Client: One leucine on a helix of my target, a DUF4031 domain-containing protein, sits in the middle of the site my nanobody covers.

The target sequence is: MAVYVDDMKWPFKGMVMCHMLADTTEELHAMAALLGMERRWVQYPGTPKEHYDIPMQRRVLAVEAGAIEVNWRFVVGLIRSRRDDAT

The starting nanobody is: QVKLEESGGGLVQAGRSLRLSCAASEHFSSLLSMGWFRQAPGKERESVAVIGLGDGSTSYADSVKGRFTISRDNAKKTLYLQMNSLKPEDTAVYYCAALGKYLVRSLSWGQGTQVTVSS

Predicted starting complex, target first:
């Protein structure tokens, strides 16, 4: 059971952002909280796309904490597998 | 993996206070952050309070702001949650969690301690 951070990068309010996902909703929200993020910042809650948008500064902390660095192709595959499991 | 052991739970009347403790197996210099989470029957585990161990920053769930205080004692490697003005809605199993540095599995959980608030 793992937390993932992707390699997508986009500017937002003077920061550079990426996505953070996890194998389970519980792991995602626990990691986000321990990284100092608010629950209300979650994107697409309750769906296969559930994730947080995180800045590079928090991405560094996530990786230090054992998050696995992945590419966006991996993220697409993860989301697809979640949709299949839900059917 | 950091070992965490909670204590201080119990049965209390609404309006009263409890203090939870969480003993960690590692010095706080080996940790990024710690927090308290809770899970009521039939609900998802939710964040209650988090402290960053480098900068001392704190955050709280809206439902506990002004009533709960997270704190730590570095020398004792212990995290605390002071819970004042307890409500029946605070009834849950409370878990200590830690986010470690440089560990193979950096997110660690305690076994949990039951807090039951009666009216």
């Amino acid at each position: 059971m793992a937390v993932y951070v992707d390699d997508m990068k986009w500017p937002f309010k003077g920061m550079v952002m990426c996505h953070m996902l996890a194998d389970t909703t519980e792991e995602l929200h626990a990691m986000a909280a321990l990284l100092g993020m608010e629950r209300r910042w979650v994107q697409y809650p309750g769906t296969p796309k559930e994730h947080y948008d995180i800045p590079m500064q928090r991405r560094v902390l996530a990786v230090e904490a054992g998050a696995i660095e992945v590419n966006w192709r991996f993220v697409v595959g993860l989301i697809r597998s979640r949709r299949d499991d839900a059917t | 993996q950091v070992k965490l052991e909670e204590s201080g739970g119990g049965l209390v009347q609404a309006g009263r206070s409890l203090r939870l403790s969480c003993a960690a197996s590692e010095h706080f210099s080996s940790l990024l952050s710690m927090g308290w989470f809770r899970q009521a029957p039939g609900k998802e585990r939710e964040s209650v309070a988090v402290i960053g161990l480098g900068d001392g920053s704190t955050s709280y769930a809206d439902s506990v702001k002004g009533r709960f205080t997270i704190s730590r004692d570095n020398a004792k490697k212990t995290l605390y949650l002071q819970m004042n003005s307890l409500k029946p809605e605070d009834t849950a199993v409370y878990y200590c969690a830690a986010l470690g540095k440089y560990l193979v599995r950096s997110l660690s959980w305690g076994q949990g301690t039951q807090v039951t608030v009666s009216s």

What surrounds that leucine?

Consultant: It is the target's L34, numbering sequentially along each chain rather than by an antibody scheme. The binder's F37, V50 and L99 lie against it, and binder S33 hydrogen-bonds to its backbone. Binder L32 rests on target L61 and A65, binder W109 covers target A30, and binder E44 and R45 form salt bridges with target R39 and E26. All structures and binding effects here are computed predictions, not experimental results.

Client: With the starting design as the incumbent, what does L99I in CDR3 do?

Consultant: It is predicted to be harmless, scoring about level, so the incumbent stays. Isoleucine keeps leucine's contacts with target M31, L34 and A65 but loses L35. Elsewhere, binder L32 picks up target E64, binder S33 settles against target L34, and binder R105 meets target M1. A similarly sized hydrophobic side chain seems to serve here.

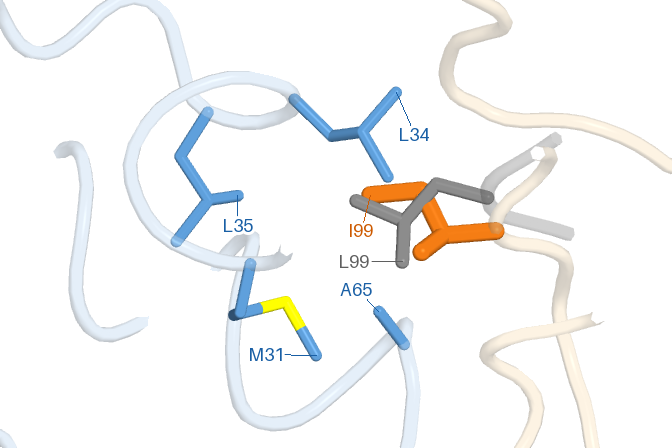
L99I beside target M31, L34, L35 and A65, with the old side chain gray, the new one orange and target residues blue. These views use one predicted model apiece and draw its polar contacts as dashes; only those that persist from model to model count as bonds in the text.

Client: What about V50L in CDR2, with A97L and G100M in CDR3?

Consultant: That mutant scores far below the incumbent. Binder V50 lies against target A33 and L34, while A97 grazes target L34 and G100 grazes E64 and A65. After the swaps, the model cannot place the nanobody reliably. All three add bulk, so crowding is plausible, but no single swap can be blamed.

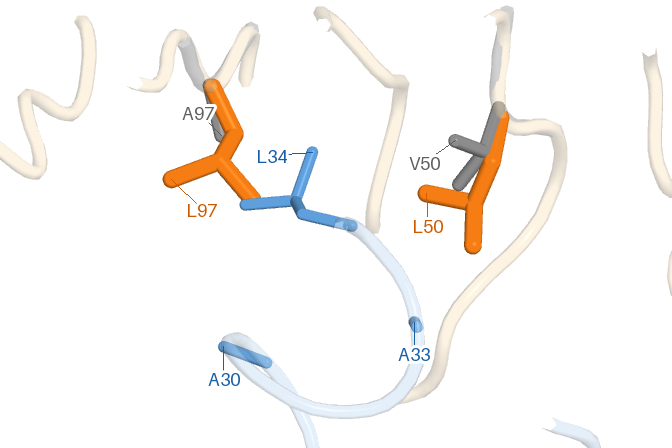
V50L and A97L overlaid on the earlier pose, with target A30, A33 and L34.

Client: And S33R in CDR1, together with L99Y and Y102R?

Consultant: The combination is predicted to bind far worse, and no dependable complex emerges. It replaces the serine bonded to target L34's backbone, the leucine nestled among target M31, L34, L35 and A65, and a tyrosine that only skims target E64. Larger, more polar groups at 33 and 99 may suit this oily patch poorly.

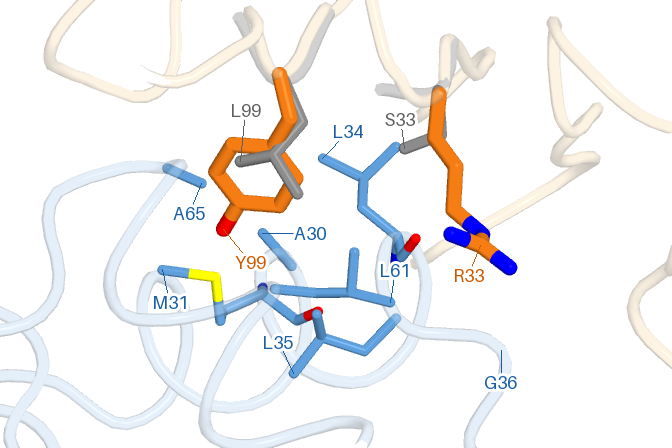
L99Y and S33R among target A30, M31, L34, L35, G36, L61 and A65.

Client: How does S33A fare with R105M in CDR3?

Consultant: It scores far below the incumbent, with an uncertain binding position. Binder R105 only brushes target M1, whereas S33 has its hydrogen bond to target L34. Alanine lacks serine's hydroxyl, which makes that swap the likelier cause, though this pair cannot settle it.

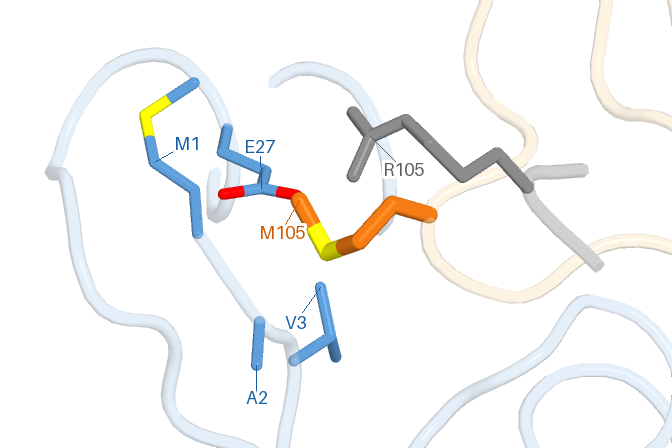
R105M near target M1, A2, V3 and E27.

Client: What does S106D do alone?

Consultant: This CDR3 swap is predicted to bind worse. The serine makes only glancing contact with target A65, and with aspartate the pose becomes unreliable. Perhaps a larger, negatively charged side chain sits badly by the end of that helix, where backbone carbonyl oxygens are typically exposed.

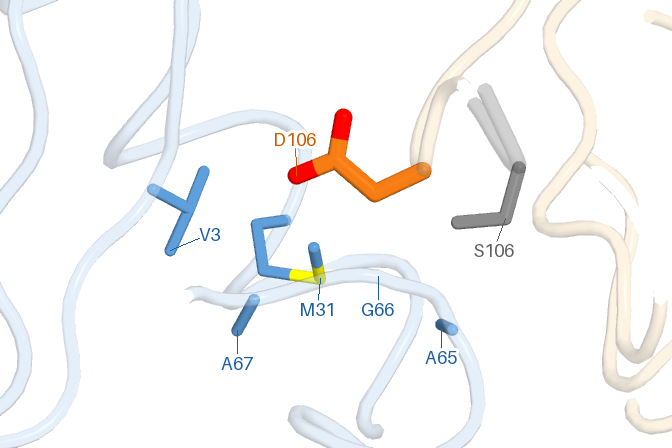
S106D with target V3, M31, A65, G66 and A67.

Client: And S33Y by itself?

Consultant: It is predicted to be very harmful. The serine's bond to the target L34 backbone gives way to no trustworthy arrangement at all. Tyrosine has a hydroxyl too, but at the far end of a large ring, presumably too distant to do the same job.

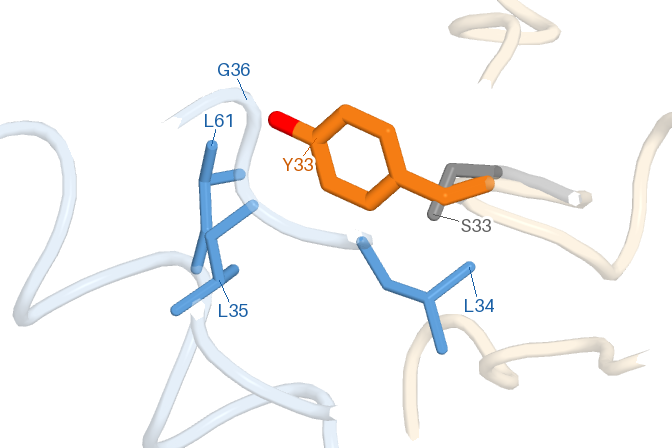
S33Y superimposed on the earlier pose, beside target L34, L35, G36 and L61.

Client: What about S33N?

Consultant: It scores far below the incumbent, and the model finds no convincing pose. Asparagine can hydrogen-bond, but it is longer and shaped differently. Taken with the other swaps here, this suggests that reaching target L34's backbone takes both serine's small size and its closely held hydroxyl.

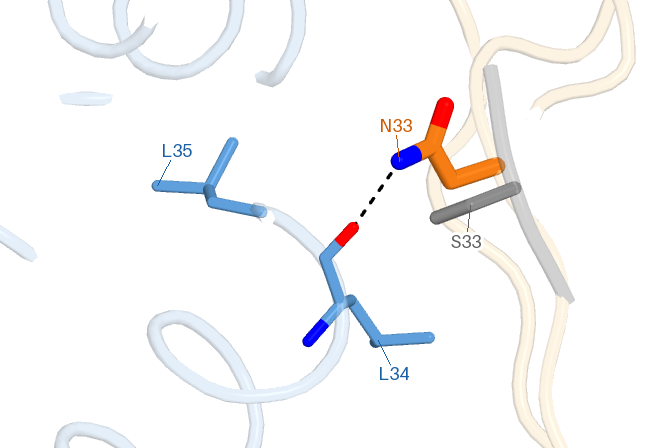
S33N next to target L34 and L35.

Client: What happens with L32I in CDR1 plus R105M?

Consultant: This mutant is predicted to bind better and becomes the incumbent. Binder I32 keeps leucine's hold on target L61 and A65 and adds E64, so its branched shape may fit that helix more closely. Binder M105 has no consistent partner, where arginine had a faint touch on target M1. The credit belongs to the pair, but R105M now looks less likely to explain the earlier result with S33A.

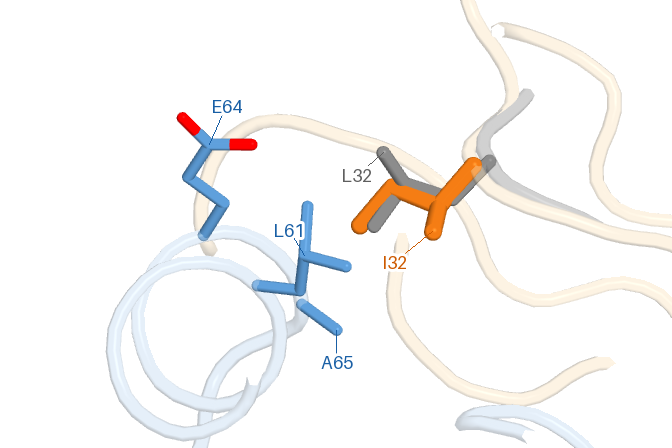
L32I against target L61, E64 and A65.

Client: On that background, what does S106G do?

Consultant: It scores above the incumbent and is carried forward. Where serine merely grazed target A65, glycine forms a hydrogen bond with it, backbone to backbone. Binder K101 now lies against target E64, and binder M105 against target A65 and G66, although the salt bridge from binder R45 to target E26 disappears. Having no side chain probably lets the loop bend and approach more closely, which also fits the aspartate result.

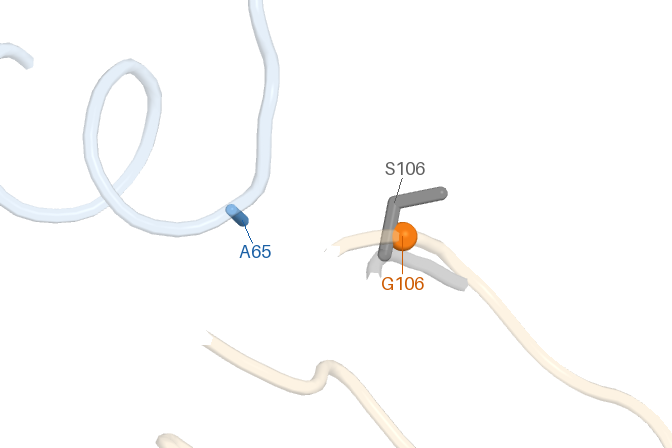
S106G beside target A65.

Client: How about I32W, L99Y and G106L together?

Consultant: They are predicted to bind far worse, leaving no reliable pose. Binder I32 and L99 fit against the target's helices, around L61 and L34 respectively, and G106 bonds to the target A65 backbone. Each swap enlarges a residue in close contact, so any or all could obstruct the fit.

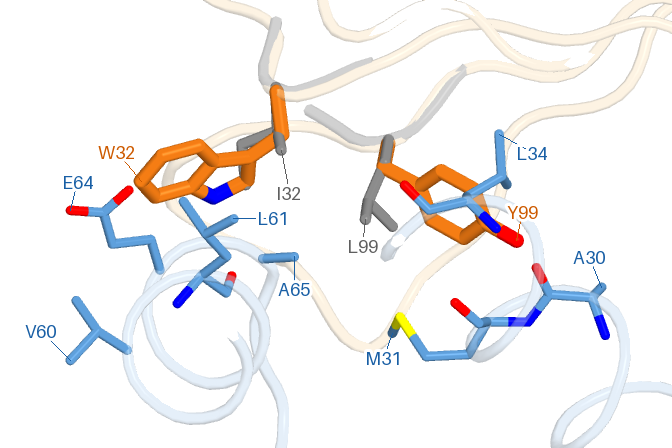
L99Y and I32W laid onto the earlier pose, with target A30, M31, L34, V60, L61, E64 and A65.

Client: And I32Y with G106N?

Consultant: That pair scores far below the incumbent, and the model cannot settle on a complex. A ring replaces the compact side chain on target L61, E64 and A65, while asparagine may hinder the loop's approach to the A65 backbone. Their effects cannot be separated.

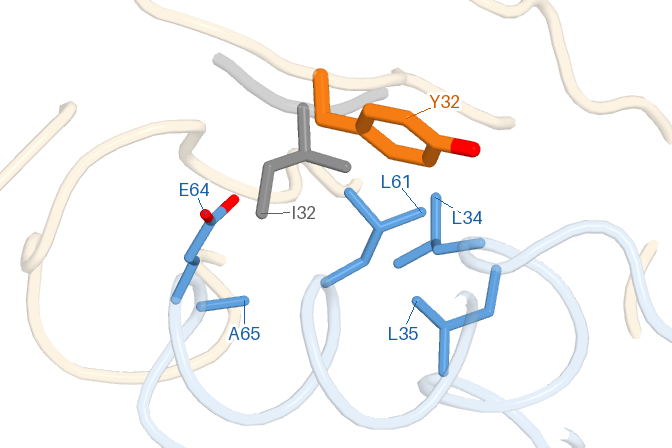
I32Y with target L34, L35, L61, E64 and A65.

Client: What does I32F do alone?

Consultant: It is predicted to be very harmful. Phenylalanine keeps target L61 but trades E64 and A65 for L35 and R58, and the nanobody shifts. The salt bridge from binder E44 to target R39 is lost, as are the contacts of binder K101 with target E64 and binder M105 with target A65. Binder R45 does come to rest on target E26. Hydrophobicity alone seems insufficient: an aromatic ring at 32 appears too bulky for the original seating.

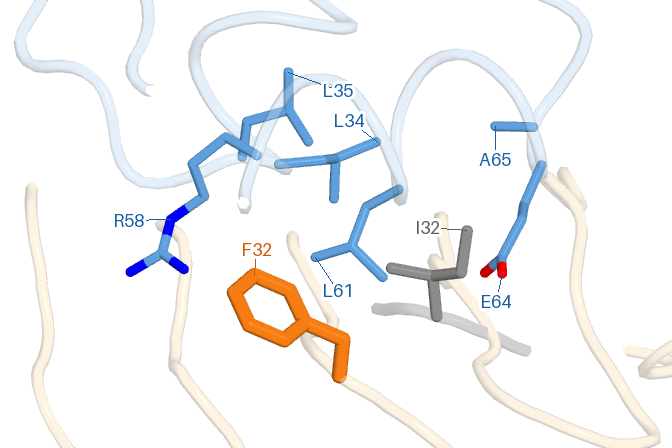
I32F among target L34, L35, R58, L61, E64 and A65.

Client: What about L31I in CDR1, with G100A and Y102S in CDR3?

Consultant: This mutant scores above the incumbent and takes its place. Binder position 31 has no lasting target contact either way, and A100 skims target E64 and A65 just as glycine does. The clearest change is at 102: tyrosine hardly reaches target E64, whereas serine's backbone hydrogen-bonds to the backbones of target E64 and G66. Binder M105 moves from target A65 onto V3, binder K101 leaves target E64, and binder S33 loses some packing against target L34 while keeping its hydrogen bond. Removing the ring may let the loop lie closer, but no swap is tested alone.

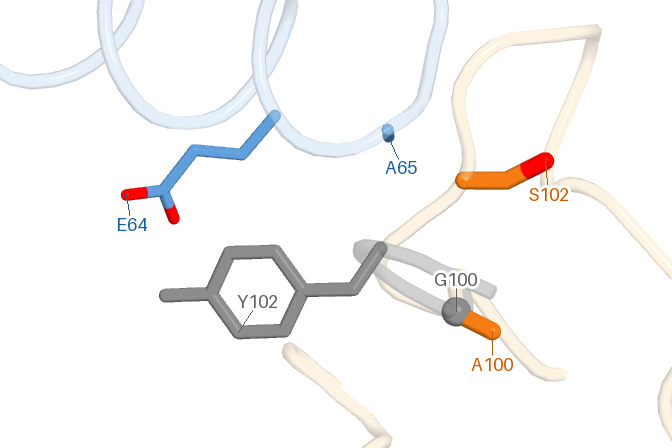
Y102S and G100A near target E64 and A65.

Client: How do V50P and L99K fare?

Consultant: Together they are predicted to bind far worse, with no credible placement. Both original binder residues cover target L34. Lysine would bring a charge into hydrophobic surroundings, and proline could distort the strand at 50. Either might be responsible.

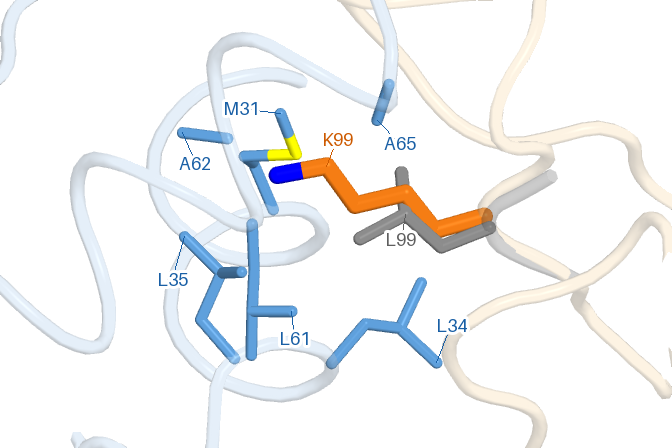
L99K overlaid on the earlier pose, with target M31, L34, L35, L61, A62 and A65.

Client: And A97S?

Consultant: It is predicted to be harmless, scoring about the same, so the incumbent keeps its alanine. Both side chains only brush target L34, and a small added hydroxyl apparently matters little there.

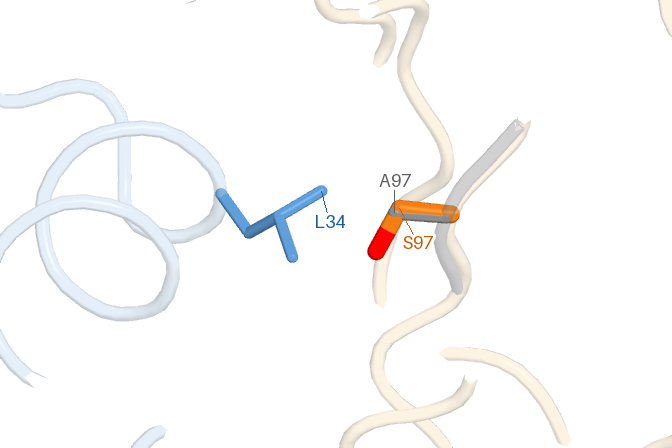
A97S beside target L34.

Client: What about S33I and M34G in CDR1, with G106I?

Consultant: The mutant scores far below the incumbent and has no dependable pose. Isoleucines replace both the serine bonded to target L34 and the glycine bonded to target A65. Binder M34 has only marginal contact with target L34, but that position usually faces the nanobody's core, so glycine could loosen the fold. The individual contributions are unknown.

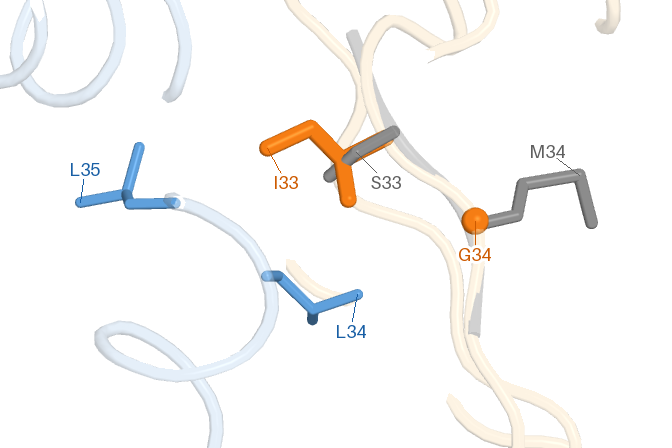
S33I and M34G superimposed on the earlier pose, with target L34 and L35.

Client: Which design comes out best overall?

Consultant: The one carrying L31I, L32I, G100A, Y102S, R105M and S106G. It is predicted to bind far better than the starting nanobody, and its interface is modelled with confidence.

Its sequence is: QVKLEESGGGLVQAGRSLRLSCAASEHFSSIISMGWFRQAPGKERESVAVIGLGDGSTSYADSVKGRFTISRDNAKKTLYLQMNSLKPEDTAVYYCAALAKSLVMGLSWGQGTQVTVSS

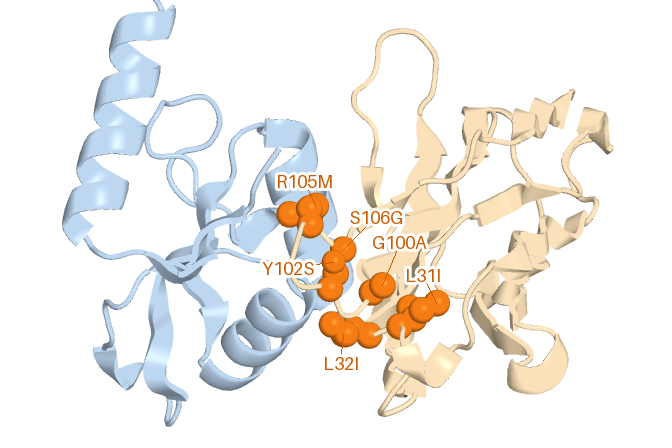
The whole final complex, with the target pale blue, the binder pale orange and side chains that differ from the start as orange spheres.

Client: So what does this target want from a binder?

Consultant: The predictions favor a close hydrophobic fit around target L34, edged with hydrogen bonds to the target's backbone. On the binder, that means leucine or isoleucine at 99, serine at 33, and a compact aliphatic residue at 32, isoleucine in the best design, against target L61, E64 and A65. Binder F37, V50 and W109 cover target A30, A33 and L34, and binder E44 pairs with target R39, though none of these is tested alone.

In CDR3, the predictions favor glycine at 106 and, less certainly, serine at 102, whose backbones meet target E64, A65 and G66, with binder M105 resting on target V3. They disfavor aromatic rings at binder position 32, every tested replacement for S33, and aspartate at 106. Other large side chains at 106, and tyrosine or lysine at 99, also look best avoided, although that evidence comes only from combined swaps.